# Side-chain chemistry of a minibinder against SigW

The binding site on ECF RNA polymerase sigma factor SigW from Paludisphaera borealis poses a mixed chemical problem. Its helices present aliphatic and aromatic side chains among many charged ones, so a binder has to cover nonpolar surface while accommodating the polar groups beside it. All structures and outcomes here are computational predictions, not experimental measurements.

Target sequence: MSQDDEDDVGRCLGGERDAFRGLVGRHEGPLIRYLTGQSGRGDLAVEVAQEAFVRAYFALSKLQSPALFRPWLLGIAERVLKETLRAKRRSAVALSVVTASGRASPAFDSPDDEGSEREGALNAAVAELPELYREVVLLRFHAGLSCVQIADKLNVSTGTVTSRLSRAYALLRQALRDSHLRLGLEHDAEAPR

Starting 63-residue minibinder: MPLPPESEREEIRRIVRELFERRRRWFEAKAAGLPPDDPEIAREEREYWRKVYYAVFGIDLDD

A model of the two together, with the target as the first chain:
Amino acid sequence: MSQDDEDDVGRCLGGERDAFRGLVGRHEGPLIRYLTGQSGRGDLAVEVAQEAFVRAYFALSKLQSPALFRPWLLGIAERVLKETLRAKRRSAVALSVVTASGRASPAFDSPDDEGSEREGALNAAVAELPELYREVVLLRFHAGLSCVQIADKLNVSTGTVTSRLSRAYALLRQALRDSHLRLGLEHDAEAPR
Amino acid sequence: MPLPPESEREEIRRIVRELFERRRRWFEAKAAGLPPDDPEIAREEREYWRKVYYAVFGIDLDD
Repeated sequence: MSQDDEDDVGRCLGGERDAFRGLVGRHEGPLIRYLTGQSGRGDLAVEVAQEAFVRAYFALSKLQSPALFRPWLLGIAERVLKETLRAKRRSAVALSVVTASGRASPAFDSPDDEGSEREGALNAAVAELPELYREVVLLRFHAGLSCVQIADKLNVSTGTVTSRLSRAYALLRQALRDSHLRLGLEHDAEAPR
Repeated sequence: MPLPPESEREEIRRIVRELFERRRRWFEAKAAGLPPDDPEIAREEREYWRKVYYAVFGIDLDD
């Protein structure tokens, strides 16, 4: 059970290709969520995540420990994202195709992925965080990394990570209270009725 | 060999594409302004927001 990634990595390295399905199944959701938060575009996140997993499969022997699979995969995905954005900037045709497929939103703007008004407000508040704080929120909650894993990834102390998260929570509370007050004008006019 | 055989790389791409088909449909529906219909992905989204909301406010949305 604490061995699922270890088992699948070992079996892949032993030539059992189908074991990779387990790694994809456990890590694709957090990866896509993280990349969507980074880019603001879920369609781009899916494209990048697919390529990242392909690269991860063929680089698997370079993974130092199965416990590090997710932060290692994030590193690959971040490189793929940068490459993809550069390629799209160089290719006006690819940009035209995205626009022609309907209404394409700019990067970092996903207002129509609201499952509820509350979730949409939180998503927007995260997108508005200063980069330093948004980074740790995306790693902690979207990617699901521990504070130790985040500290290792960012080359900072765990104390720095927890301090940044604490500040991020305060900023999110402020942003959501302001949004909640605007949305809750009917609550402010609340009389026992 | 410095690169894996093209047939193996092509097969891994196919496997990954198949596994991502549900995610592609989800985002295509959202891009078209339609409500996405995948109960497992919807559950993952709710669990994510539940965790974030609890961390920020200390409130369990589904308690």

Helix 1 of the binder runs along target residues from R17 to F58. Helix 2 reaches target R33 and a second surface between R118 and L176. Each design is compared with the template, the best sequence so far, which is initially the starting one. Mutations always refer to the binder.

## 1. V56Q

V56Q, in helix 2, makes the modelled interaction weaker. Valine rests against target L172 and R173, with a backbone hydrogen bond to R173. Glutamine instead meets target F141 and Y169, hydrogen-bonding to the latter. The pose shifts, and binder V52 and A55 lose nonpolar contacts. The new polar interactions apparently do not compensate for the lost fit of a compact hydrophobic group, and valine stays.

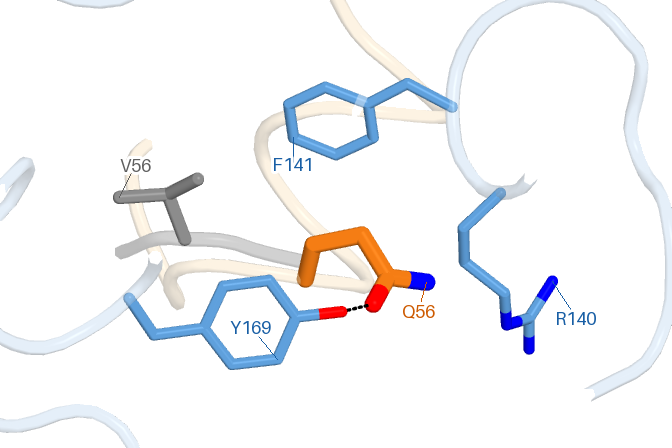
V56Q near target R140, F141 and Y169, with the old binder laid onto the new pose, the old side chain gray, the new one orange and target residues blue. Dashes in these pictures mark polar contacts in a single prediction; the text counts only contacts that most of the models share.

## 2. K51A

With K51A, predicted binding is essentially unchanged. The helix 2 lysine only grazes target F141, as does alanine, so its length and charge seem to contribute little. Elsewhere, binder R9 pairs with target E51 but also approaches the like-charged target R55. The template keeps lysine.

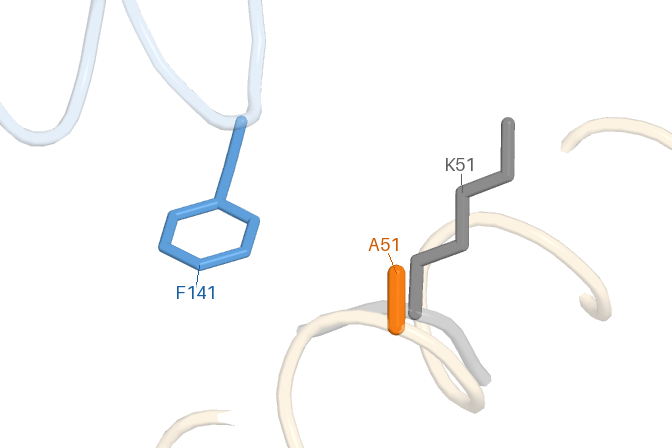
K51A beside target F141.

## 3. F27L

The calculation neither favors nor disfavors F27L. In helix 1, phenylalanine covers target I32, G42 and V46, whereas the smaller leucine just brushes the last two. Binder R13 gains a salt bridge to target E51, while binder A55 and V56 lose some contact. The full aromatic footprint appears dispensable, although the template retains it.

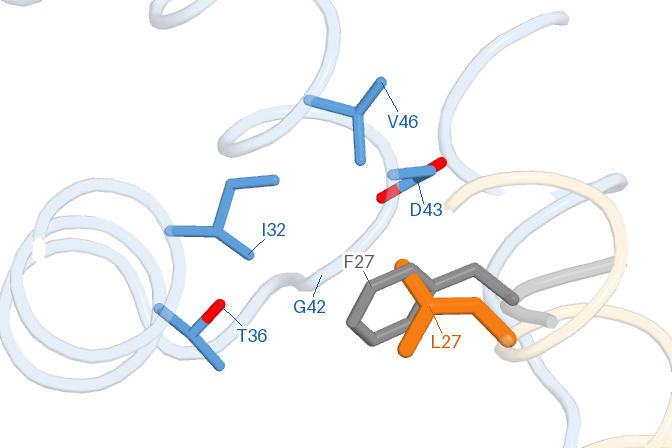
F27L with target I32, G42 and V46.

## 4. I15V

I15V leaves the modelled interaction about as strong as before. Isoleucine in helix 1 leans on target R17, and valine, one carbon smaller, has no persistent target contact. This suggests that the contact with arginine is peripheral. The mutation is not adopted.

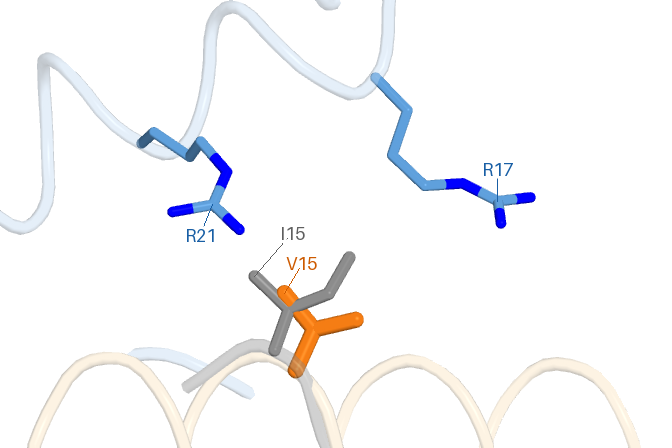
I15V near target R17 and R21.

## 5. F57Y

F57Y brings no clear predicted gain or loss. Both rings lie against target R173 and L176 from the end of helix 2. The added hydroxyl forms no evident hydrogen bond to the target, consistent with a tolerated but unused polar group. Phenylalanine remains.

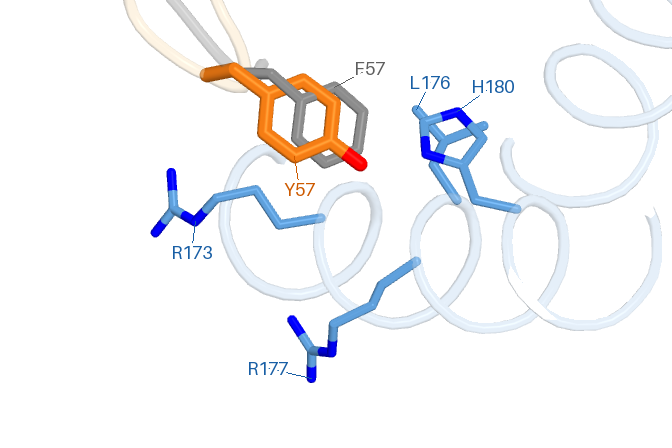
F57Y alongside target R173 and L176.

## 6. F27M

The F27M design is predicted to bind about as well as the template. Flexible methionine keeps the ring's contact with target G42 but gives up I32 and V46. Binder K30 gains a salt bridge to target E119, while binder E8 loses its bridge to target R17. As with leucine, a smaller nonpolar side chain seems sufficient, but the template does not change.

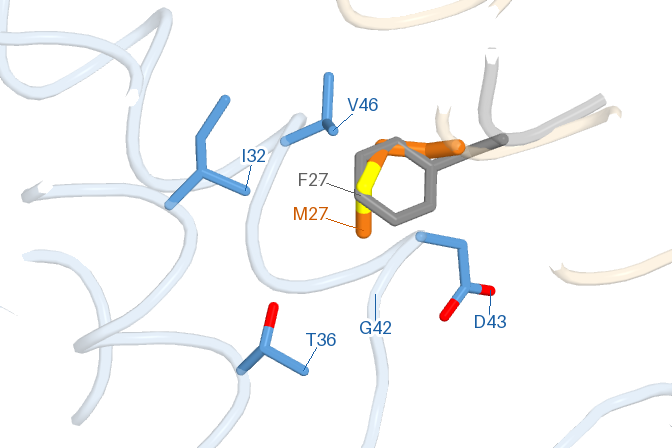
F27M with target I32, G42 and V46.

## 7. E8V

E8V is neutral in the calculation. Glutamate in helix 1 forms a salt bridge with target R17 and touches target F58, while valine makes nonpolar contact with both. Arginine has a hydrocarbon stem as well as a charged tip, which may explain why either chemistry serves. Glutamate is kept.

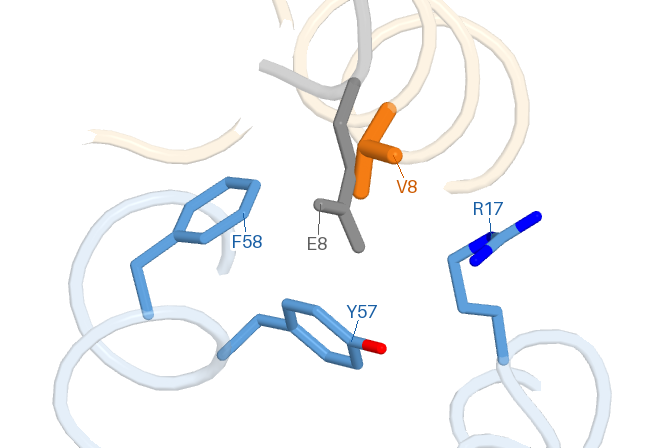
E8V near target R17, Y57 and F58.

## 8. R9G

The modelled interface holds steady with R9G. Removing this helix 1 side chain leaves only a trace of its contact with target F58, and binder P4 also leaves that ring. Binder E8 and E11 make additional contact with target R17, possibly offsetting the loss. Glycine is not carried forward.

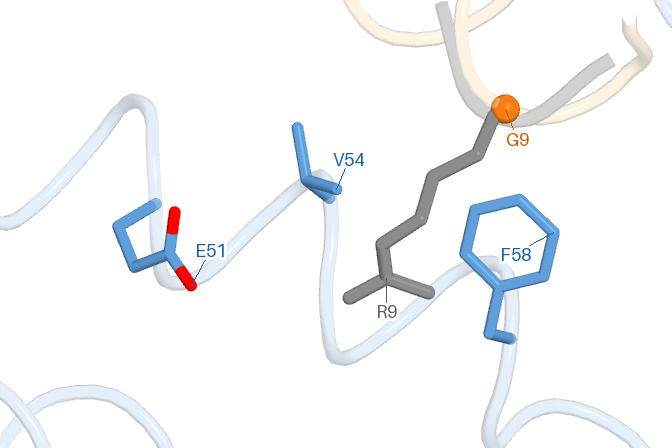
R9G near target E51, V54 and F58.

## 9. R9L

R9L likewise has little effect on predicted binding. Leucine preserves the contact with target F58, and salt bridges appear from binder R13 and K30 to target E51 and D109, respectively. Since arginine, glycine and leucine perform similarly, neither charge nor bulk seems essential here. Arginine stays.

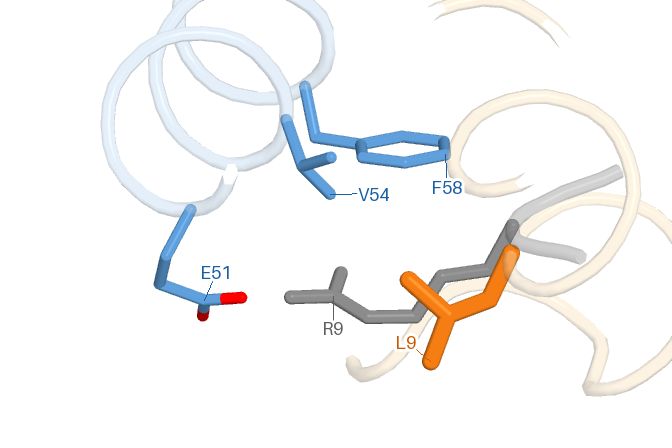
R9L near target E51, V54 and F58.

## 10. R23E

R23E produces a predicted loss. From helix 1, arginine lies along target E28 and I32 and forms a salt bridge with E28. Glutamate touches the same residues but puts a negative charge beside the target carboxylate, and binder Y48 loses contact with target R33. Replacing attraction with repulsion is the likely cause, so the template keeps arginine.

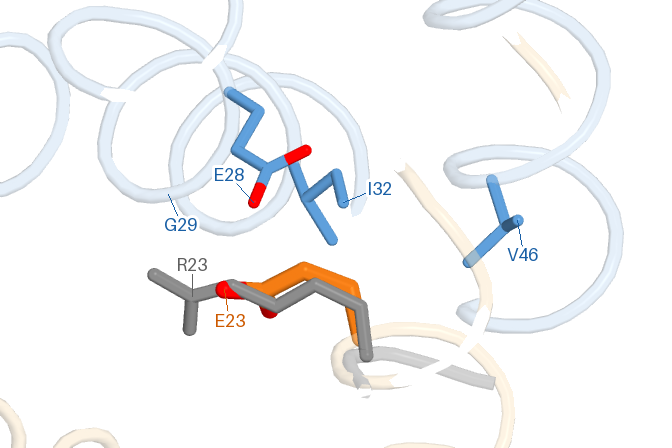
R23E beside target E28 and I32.

## 11. L61Y

With L61Y, the modelled interaction is neither stronger nor weaker. Leucine in the C-terminal loop has no lasting target contact, whereas tyrosine reaches target R118. Aromatic rings can associate favorably with arginine, but a contact from a potentially mobile tail may be worth little. The mutation is set aside.

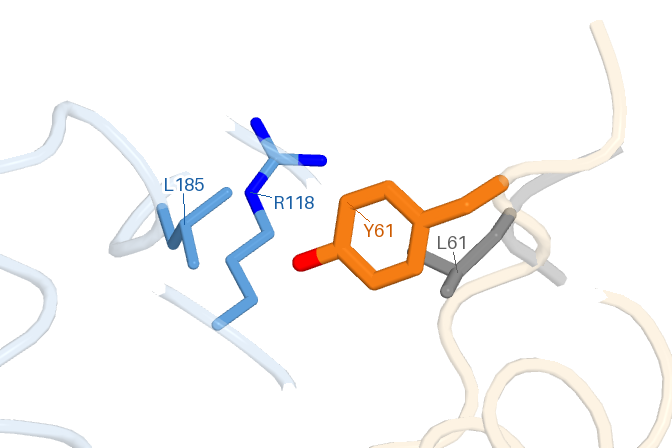
L61Y near target R118 and L185.

## 12. F20T

F20T makes the modelled interaction stronger. The helix 1 phenylalanine spans target V24, E28, I32, A49, Q50 and F53. Threonine has a much smaller footprint, touching target E28 and hydrogen-bonding to Q50. Binder R9, Y53 and V56 gain contacts with target V54, L122 and Y169, respectively, while binder V16 leaves V54.

A plausible reading is that a compact polar side chain able to bond to target Q50 suits this neighborhood better than a bulky ring and lets the helices settle differently. This design becomes the template.

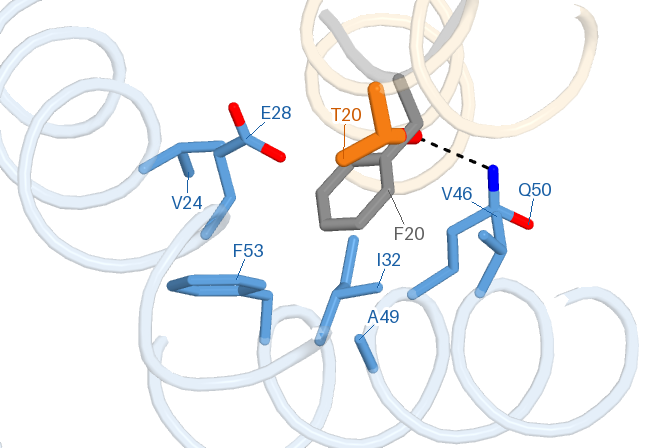
F20T among target V24, E28, I32, Q50 and F53.

## 13. Y48F

Y48F, added to F20T, is favored by the calculation. Both helix 2 rings contact target R33, F141 and H142, so the contacts do not explain the gain. Tyrosine hydrogen-bonds to H142 in the starting design, but that bond is already absent from the current template. Removing an unpaired hydroxyl may lower the cost of burying the ring. The double mutant is the new template.

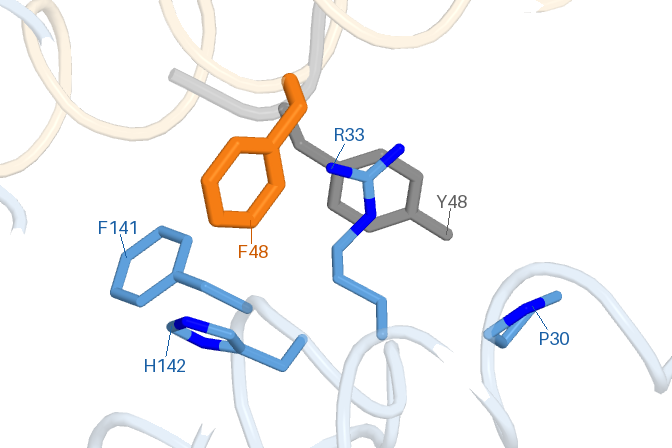
Y48F with target R33, F141 and H142.

## 14. E45Q

Predicted binding stays level with E45Q. The helix 2 glutamate forms a salt bridge with target R33, while uncharged glutamine loses it and only skims target P111 and D112. Unlike the reversal at position 23, this mutation introduces no repulsion, and the bridge itself appears to add little. Glutamate is retained.

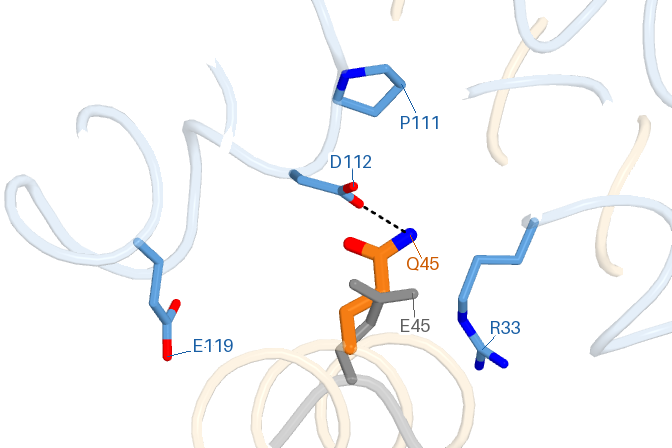
E45Q near target R33, P111 and D112.

## 15. F57N

F57N makes no appreciable difference to the modelled interaction. Small, polar asparagine gives up the ring's contact with target L176 and retains only a faint one with R173. Together with the tyrosine result, this suggests that the end of helix 2 is permissive. The template keeps phenylalanine.

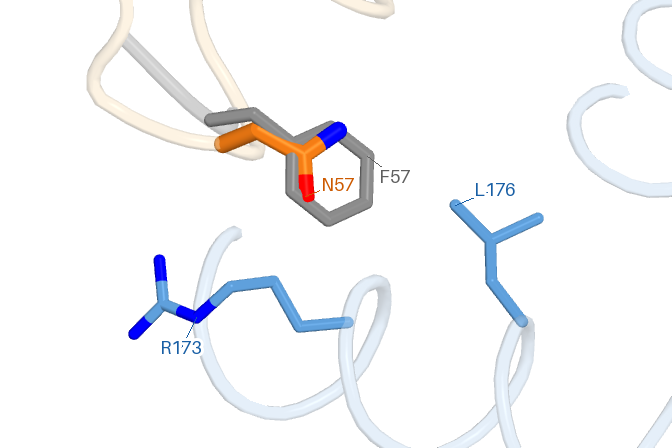
F57N near target R173 and L176.

## 16. T20S

The modelled interface deteriorates with T20S. Serine hydrogen-bonds to target E28, including through the backbone, but it merely touches target Q50, where threonine forms a hydrogen bond. Binder W49 also loses contact with target N123. Threonine's methyl group may fill space and orient the hydroxyl toward Q50, so small size and polarity alone seem insufficient. Threonine stays.

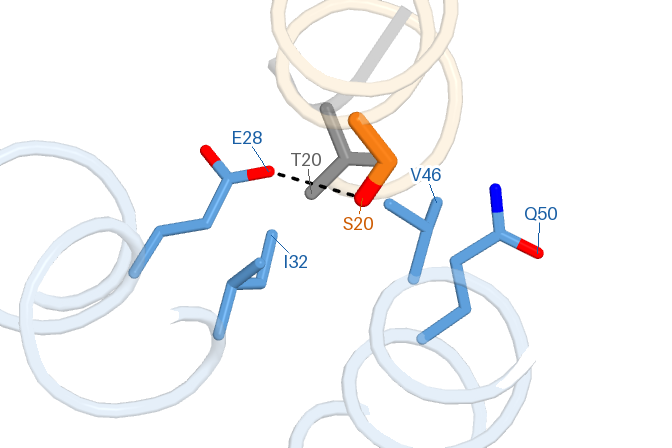
T20S among target E28, I32, V46 and Q50.

## The final design

The best design carries F20T and Y48F. It is predicted to bind far better than the starting sequence, and its interface is modelled with confidence.

Final sequence: MPLPPESEREEIRRIVRELTERRRRWFEAKAAGLPPDDPEIAREEREFWRKVYYAVFGIDLDD

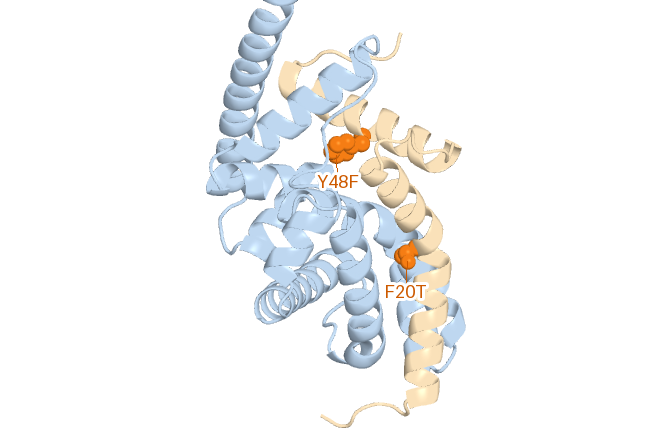
The final complex, with the target pale blue, the binder pale orange and the side chains changed by F20T and Y48F as orange spheres.

## What the predictions favor

On helix 1, the predictions favor threonine at position 20, hydrogen-bonded to target Q50, over both phenylalanine and serine. At position 23 they favor arginine paired with target E28. Binder I12, V16 and L19 supply nonpolar contact along the surface that includes target V24, F53, V54 and F58, although these binder positions remain untested.

On helix 2, the preferred residues are phenylalanine at position 48, against target R33, F141 and H142, and compact, hydrophobic valine at position 56, against target L172 and R173. Binder W49 and V52, also untested, cover target L122 and nearby residues. Positions 8, 9, 15, 27, 45, 51, 57 and 61 accept the substitutions tried with little predicted effect.

The calculations argue against a negative charge facing target E28, glutamine at position 56 and, once T20 is present, a ring hydroxyl at position 48. Overall, they favor matching size and polarity to these few sites over simply enlarging the contact surface.